The starting design was a nanobody set against a CHY-type domain-containing protein from the Terrabacteria group.

Target sequence: MPKVYGATVDQETRCTHYNTPFDVIAIKFKCCHKYYPCFKCHNESEKHRPKRWHSDEFDERAILCGVCGYEMPIETYMMTESCPECEAHFNNRCKFHYHHYFEI

Starting binder sequence: QLQLVESGGGLVQPGGSLRLSCEASGFISDDDVSGWYRQAPGKQRELVAFIIGRDVTYYADSVKGRFTISRDNAKNTVYLQMNSLRPEDTAIYYCATKLMSEDEDEPAKVYWGKGTPVTVSS

Backbone model:
Amino acid sequence: MPKVYGATVDQETRCTHYNTPFDVIAIKFKCCHKYYPCFKCHNESEKHRPKRWHSDEFDERAILCGVCGYEMPIETYMMTESCPECEAHFNNRCKFHYHHYFEI
Amino acid sequence: QLQLVESGGGLVQPGGSLRLSCEASGFISDDDVSGWYRQAPGKQRELVAFIIGRDVTYYADSVKGRFTISRDNAKNTVYLQMNSLRPEDTAIYYCATKLMSEDEDEPAKVYWGKGTPVTVSS
């Protein structure tokens, strides 16, 4: 499993900002290629300006399932309700979070 | 329960065109992710395209430049315009929609249509 940075509170990539049972993903940031549980974790830890993934980059394996360690393409994440590898369910709050990570 | 009904499939010659429609039984918003998958016999289901918001789209490499996804919110309908069709585009095409919610404690949910067959053959 790749290293996850930020204010994690468990081994399934939940953080101090988002820690419901469904908050089990981490995102690789385009700007630094490090996994963080959320944009708040990234922005608290890093001094550089965050960069977002453009839609022509959605084949990048930038989404980590914190339950099993599977890394998936962004396009897979956009259209899935659960991890393709271990079936762990993901949180439904995507629209407020997508614009922090992706150019939409 | 949201229901998705695909239409517009059929038999077409190579180089031809088809327009697939996916009509939703309930409200679909610009916040939802809607897309098309396809599955040929003996193969895994694969993403063809999706649309999020009004105009952010993603296409599989195999269909870029030939297929266009679009949305008509007044009709609760998502379209896939398929041009320059090839025999390898032969598959059952499925519509899917991932509903988005402001409720942070709900699991994500994806709804699937039953599919519409497309055959590209002489």
């Amino acid at each position: 499993m790749p290293k996850v940075y930020g204010a994690t509170v468990d081994q399934e990539t939940r953080c101090t900002h988002y820690n419901t049972p469904f908050d089990v993903i981490a995102i690789k940031f385009k700007c630094c290629h490090k996994y963080y549980p959320c944009f708040k974790c990234h922005n608290e830890s890093e001094k550089h300006r965050p960069k977002r993934w453009h839609s022509d980059e959605f084949d990048e394996r930038a989404i980590l399932c914190g339950v099993c360690g599977y890394e998936m393409p962004i396009e897979t994440y956009m259209m899935t309700e659960s991890c393709p590898e271990c079936e762990a369910h993901f949180n439904n709050r995507c629209k407020f979070h997508y614009h922090h990570y992706f150019e939409i | 329960q949201l229901q998705l009904v695909e239409s517009g499939g059929g038999l077409v010659q190579p180089g031809g065109s088809l327009r697939l429609s996916c009509e939703a039984s309930g409200f679909i918003s610009d916040d939802d992710v809607s897309g098309w998958y396809r599955q040929a016999p003996g193969k895994q289901r694969e993403l063809v395209a999706f649309i999020i918001g009004r105009d952010v789209t993603y296409y599989a490499d195999s269909v870029k430049g030939r297929f266009t996804i679009s949305r008509d919110n007044a009709k609760n309908t998502v379209y896939l315009q398929m041009n320059s069709l090839r025999p390898e585009d032969t598959a059952i095409y499925y519509c899917a929609t991932k509903l988005m919610s402001e409720d942070e404690d709900e699991p994500a949910k994806v709804y699937w249509g039953k599919g519409t067959p497309v055959t590209v053959s002489s």

None of these binders was made or tested, so all structures and outcomes are computed predictions. Residues are numbered sequentially along each chain, not by an antibody scheme.

The binder gathered Val33, Tyr37, Phe50 and Lys98 around the target's Met79, while its CDR2 loop also lay against the target's Phe58, Glu75, Met78, Tyr98 and Ile104. Its long CDR3 loop ran along the target's stretch from His89 to Tyr98, forming backbone hydrogen bonds with Phe90 and Asn92.

P107S was likely to be very detrimental to binding, relative to the starting design. In the binder's CDR3, Pro107 had rested against the target's Phe22 and His89; with serine there, the binder could not be placed reliably. Proline offers aromatic neighbours a nonpolar ring and also restricts the backbone, and losing either property may have mattered.

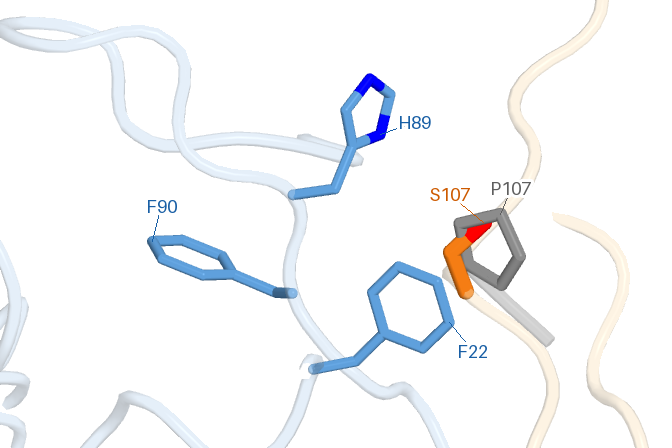
P107S beside the target's Phe22, His89 and Phe90, with the old side chain gray, the new one orange and target residues blue. Each close-up shows one of several predicted models, with close polar atoms joined by dashes; some don't hold up in repeat predictions, and the text doesn't count them.

Carrying M100S, the binder was predicted to bind better than the starting design. Met100 in CDR3 had leaned on the target's Tyr98, whereas serine sat against the target's Lys95 and Phe96. A small side chain may have let the loop settle more comfortably against this helix. This became the best design so far, and Ser100 was carried forward.

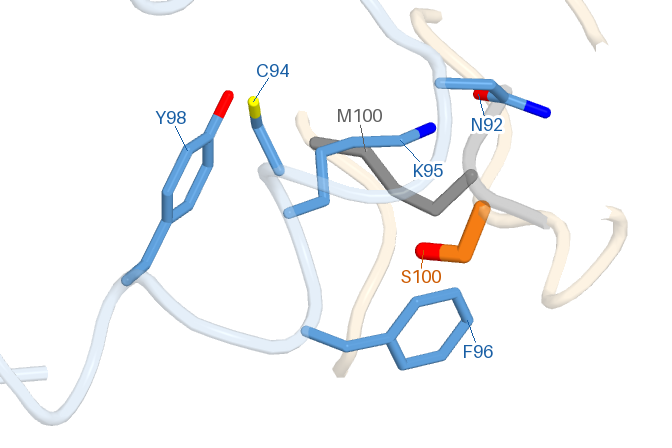
M100S with the target's Asn92, Cys94, Lys95, Phe96 and Tyr98.

With L99K, the binder was expected to perform like the best design so far. Leucine and lysine at this CDR3 position both only grazed the target's Asn92, which may explain why exchanging a hydrophobic side chain for a charged one mattered so little. The binder's neighbouring Lys98 regained its starting contact with the target's Met79, without evident benefit, and the design was set aside.

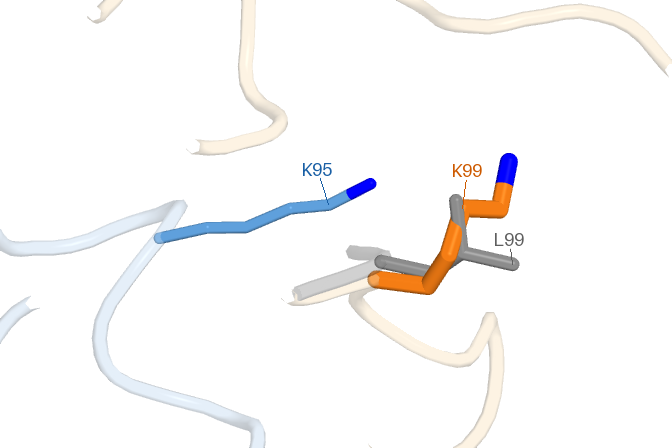
L99K near the target's Lys95.

The P107N variant was predicted to bind far worse than the best design so far. As with serine, replacing the proline that lay against the target's Phe22 and His89 left no trustworthy arrangement of the complex. Small polar side chains seemed poor substitutes beside these rings.

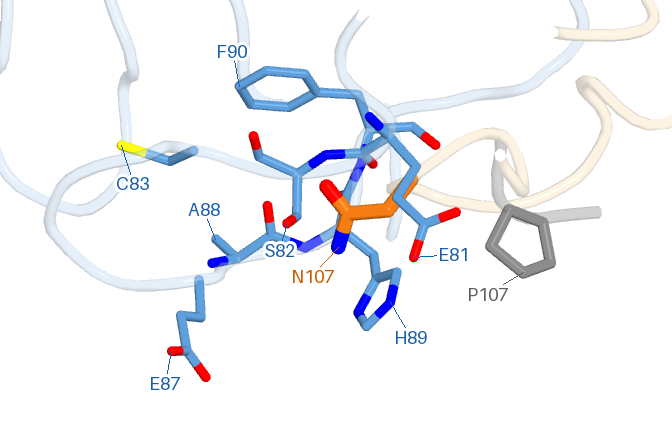
P107N laid onto the earlier design's pose, with the target's Glu81, Ser82, Cys83, Glu87, Ala88, His89 and Phe90.

L99K/E106T was likely to benefit binding, relative to the best design so far. The binder's Glu106 had held the target's Asn92 through a backbone-to-backbone hydrogen bond; threonine kept it and added another from its short hydroxyl-bearing side chain. Lys99 still only brushed that asparagine, and the binder's Lys98 again met the target's Met79. Because L99K alone had been neutral, the threonine probably supplied the gain. Both changes were carried forward.

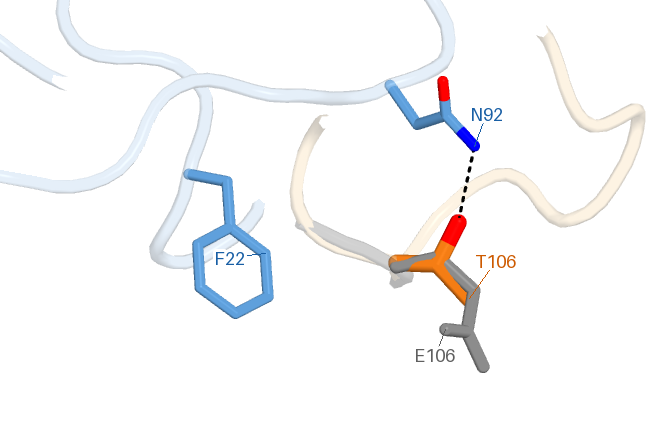
E106T with the target's Phe22 and Asn92.

Carrying E104D, the binder was essentially unchanged in predicted binding. The shorter aspartate in CDR3 still lay against the target's Arg93 and formed a salt bridge with it. Its backbone kept a hydrogen bond to the target's Asn91 but lost one to Arg93. Either acid appeared able to serve the arginine, and Glu104 stayed.

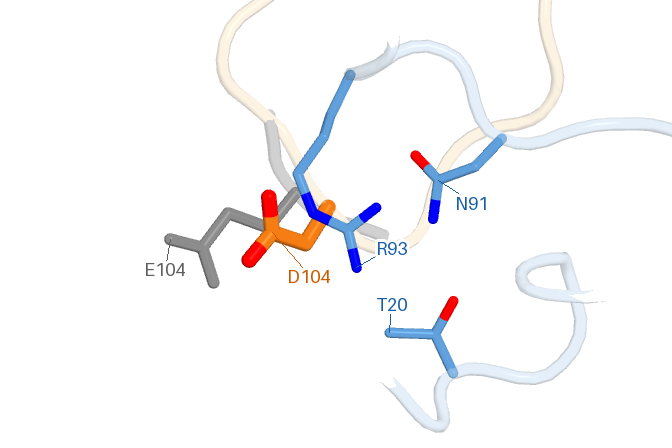
E104D with the target's Thr20, Asn91 and Arg93.

With F50H/S101I, the binder was predicted to fall far short of the best design so far. Phe50 in CDR2 had nestled among the target's Phe58, Glu75, Met78 and Met79, while Ser101 in CDR3 had only skimmed the target's Asn92 and Lys95. The variant had no dependable placement. Putting a polar histidine into a largely hydrophobic patch was a plausible cause, but neither change was tried alone.

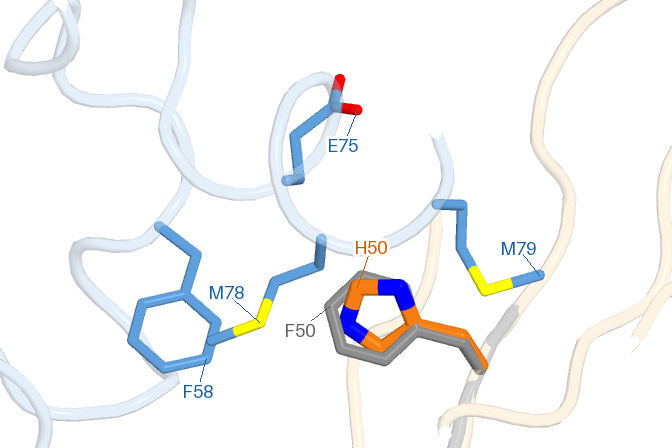
F50H laid onto the earlier design's pose, with the target's Phe58, Glu75, Met78 and Met79.

The V56T variant bound better in the predictions and became the best design so far. Threonine resembles valine in shape, with a hydroxyl replacing a methyl, and this CDR2 residue stayed against the target's Ile104.

The contacts shifted instead in CDR3. The binder's Glu102 and Asp105 gained salt bridges to the target's Lys95 and Arg93, respectively, and its Glu104 gained a hydrogen bond to the target's His97. In exchange, Glu102 left the target's Phe96, and Glu104 lost its backbone bond to the target's Asn91. The new charge pairs may account for the improvement, though the contacts did not show how threonine brought them about.

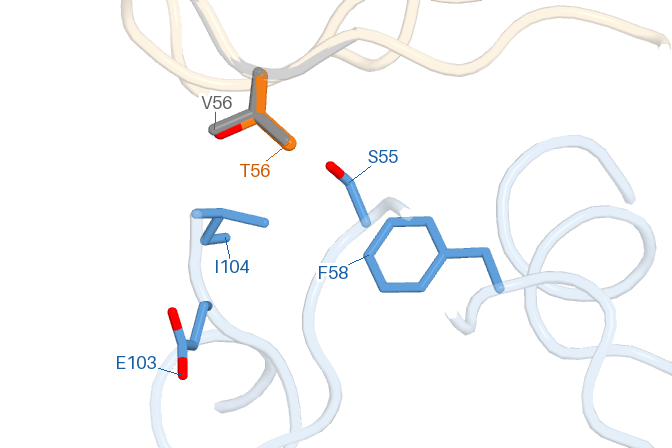
V56T with the target's Ser55, Phe58, Glu103 and Ile104.

A108Y was likely to be highly detrimental to binding, relative to the best design so far. Ala108 in CDR3 had sat against the target's Glu81, with its backbone hydrogen-bonded to the target's His89 and Phe90. With tyrosine, the binder's position became uncertain. Where two backbones approach so closely, a large ring may be hard to accommodate without strain.

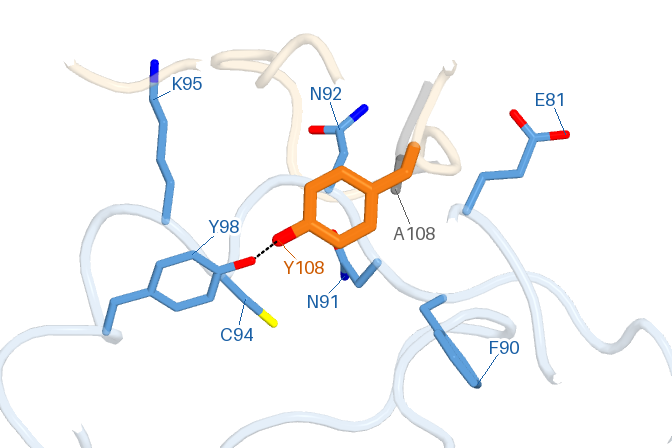
A108Y with the target's Glu81, Phe90, Asn91, Asn92, Cys94, Lys95 and Tyr98.

Carrying P107F, the binder was impaired in predicted binding. Phenylalanine preserved the contacts with the target's Phe22 and His89, but the binder's Glu102, Glu104 and Asp105 lost their respective links to the target's Lys95, His97 and Thr20. The setback was smaller than with serine or asparagine, suggesting that a nonpolar surface did part of proline's job, while its constraint on the loop did the rest.

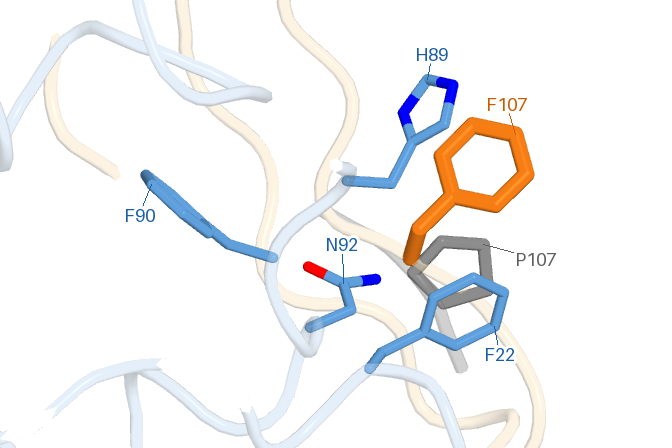
P107F with the target's Phe22, His89, Phe90 and Asn92.

With S100V, the binder was expected to underperform the best design so far. Valine touched the target's Lys95 as serine had, yet the binder lost the hydrogen bonds from Glu104 and Ala108 to the target's His97 and His89, along with the salt bridge from Asp105 to the target's Arg93. The bulkier, branched side chain may have nudged CDR3 out of position.

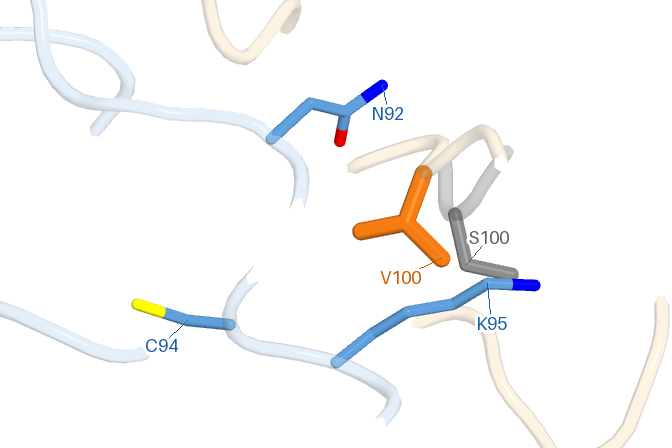
S100V with the target's Asn92, Cys94 and Lys95.

The S100N variant was also predicted to bind worse. Asparagine lay against the target's Cys94 instead of Lys95, and the binder's Glu104 again lost its bond to the target's His97. Polarity alone was apparently insufficient. Since serine was preferred to methionine, valine and asparagine, small size was the simplest explanation.

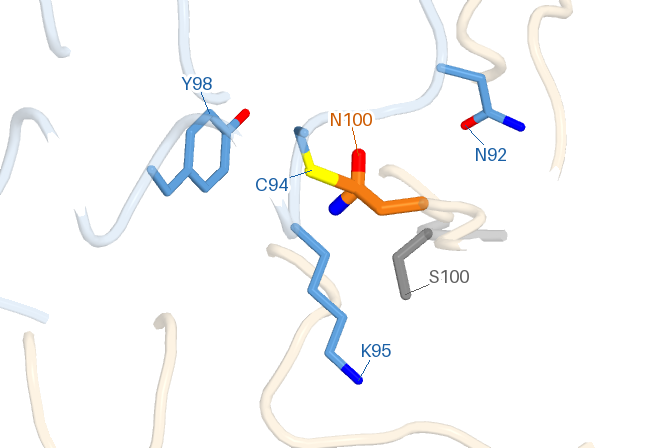
S100N with the target's Asn92, Cys94, Lys95 and Tyr98.

A96Y was likely to harm binding greatly, relative to the best design so far. At the base of CDR3, alanine had scarcely reached the target's Met79. Tyrosine pressed against that methionine, as did the binder's Leu47, while the binder's Lys98 moved from it to the target's Thr80. The binder's Glu102 and Glu104 also lost their bonds to the target's Lys95 and His97. Filling this space seemed to disturb more than it secured.

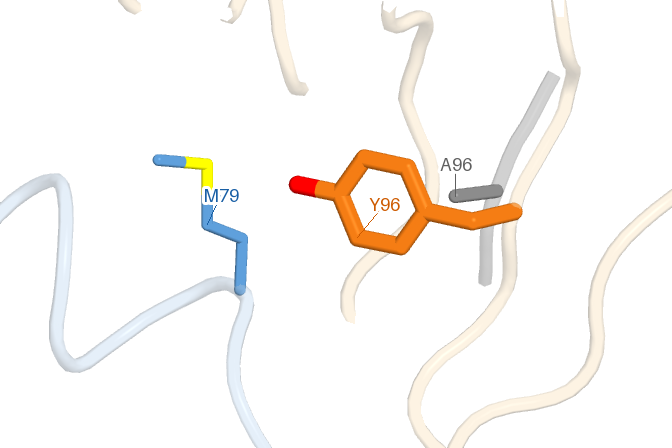
A96Y beside the target's Met79.

Carrying D105E/P107L, the binder was severely impaired in modelled binding. Asp105 had touched the target's Thr20 and paired with its Arg93, but the longer glutamate merely grazed the target's Asn91. Leucine kept proline's contacts with the target's Phe22 and His89. Elsewhere, the binder's Lys99 gained a backbone bond to the target's Asn92, but Thr106 lost its side-chain bond there, and the binder's Val33 and Glu104 parted from the target's Met78 and His97. Either change could have distorted CDR3, and their effects could not be separated.

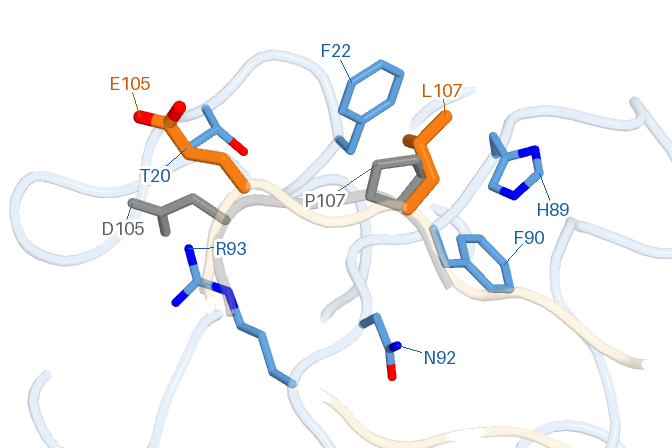
D105E/P107L with the target's Thr20, Phe22, His89, Phe90, Asn92 and Arg93.

With D31S/Y58F, the binder was predicted to perform far below the best design so far. In CDR1, serine still touched the target's Lys95 but could not reproduce aspartate's salt bridge. In CDR2, phenylalanine kept tyrosine's contacts with the target's Phe58 and Glu75. The binder's Glu102 also traded the target's Lys95 for Phe96, its Glu104 traded a bond to His97 for a backbone bond to Asn91, and its Asp105 left Thr20. Depriving the target's Lys95 of acidic partners may have been costly, though the missing tyrosine hydroxyl could also have contributed.

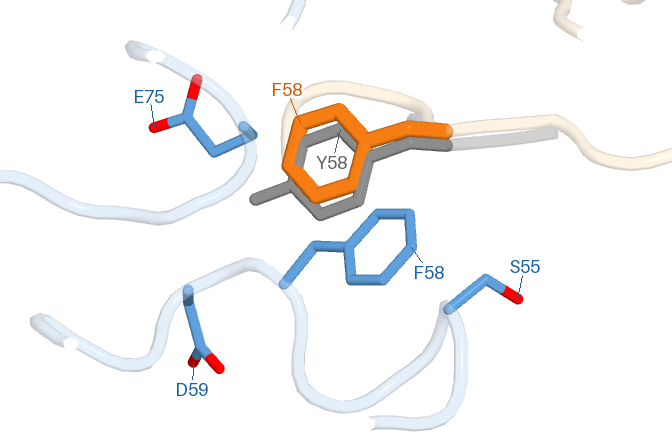
Y58F with the target's Ser55, Phe58, Asp59 and Glu75.

The E104V/A108Y variant was computed to bind far worse. Valine stayed against the target's Arg93 but gave up glutamate's salt bridge and its contacts with the target's Phe96 and His97. Tyrosine kept the backbone bond to the target's Phe90, lay against its Glu81, Phe90, Asn91 and Asn92, and hydrogen-bonded to its Tyr77 and Tyr98. A richer set of contacts thus did not guarantee a better design. A108Y had already fared very poorly alone, so valine's share was unclear.

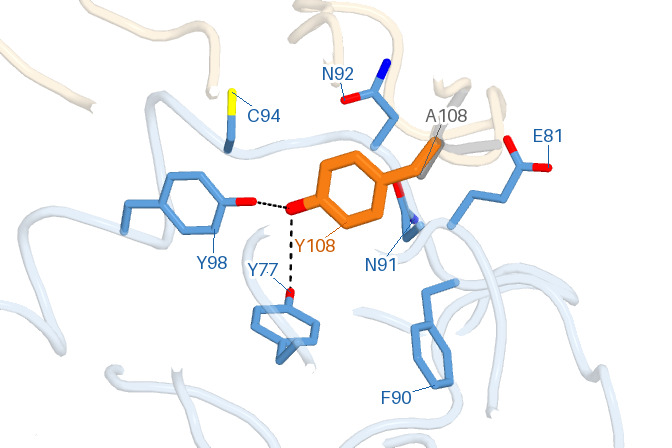
A108Y with the target's Tyr77, Glu81, Phe90, Asn91, Asn92, Cys94 and Tyr98.

E104F was likely to be detrimental to binding, relative to the best design so far. Glutamate had engaged the target's Arg93, Phe96 and His97, whereas phenylalanine made only glancing contact with its Asn91. The binder also lost the Asp105 salt bridge to the target's Arg93, the Thr106 side-chain bond to Asn92 and the Ala108 bond to His89. Since aspartate had been tolerated here, a negative charge probably helped anchor the loop.

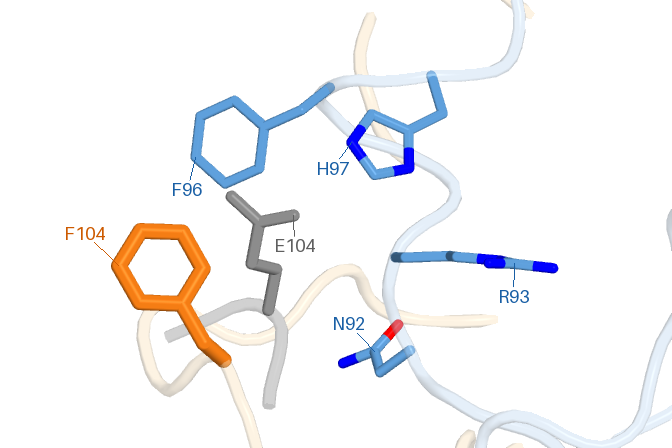
E104F with the target's Asn92, Arg93, Phe96 and His97.

The best design overall carried V56T/L99K/M100S/E106T. It was predicted to bind far better than the starting design, and its interface was modelled with confidence.

Final binder sequence: QLQLVESGGGLVQPGGSLRLSCEASGFISDDDVSGWYRQAPGKQRELVAFIIGRDTTYYADSVKGRFTISRDNAKNTVYLQMNSLRPEDTAIYYCATKKSSEDEDTPAKVYWGKGTPVTVSS

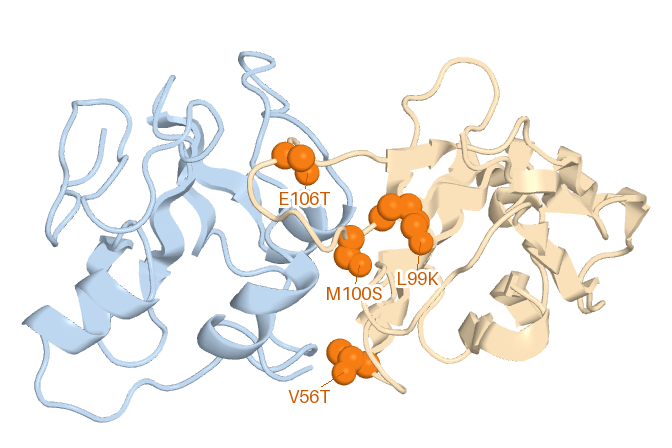
The whole final complex, with the target pale blue, the binder pale orange and the side chains that differ from the start as orange spheres.

Against this target, the predictions favored a hydrophobic seat for the target's Met78 and Met79, built from the binder's Val33, Tyr37 and Phe50, with Lys98 bonding to the nearby target backbone. In CDR2, the best design kept Tyr58 against the target's Phe58 and Glu75, and threonine was preferred to valine at position 56. Along CDR3, the predictions favored small residues at 100 and 108, a threonine at 106 to bond with the target's Asn92, and a proline at 107 against the target's Phe22 and His89. Acidic side chains at binder positions 31, 102, 104 and 105 complemented the target's Lys95 and Arg93, with either acid serving at 104, while position 99 accepted leucine or lysine.

The predictions argued against replacing the binder's Pro107, adding bulk at 96, 100 or 108, or making 104 hydrophobic. Histidine at 50, serine at 31 and glutamate at 105 also deserved caution, although each was seen only alongside another change.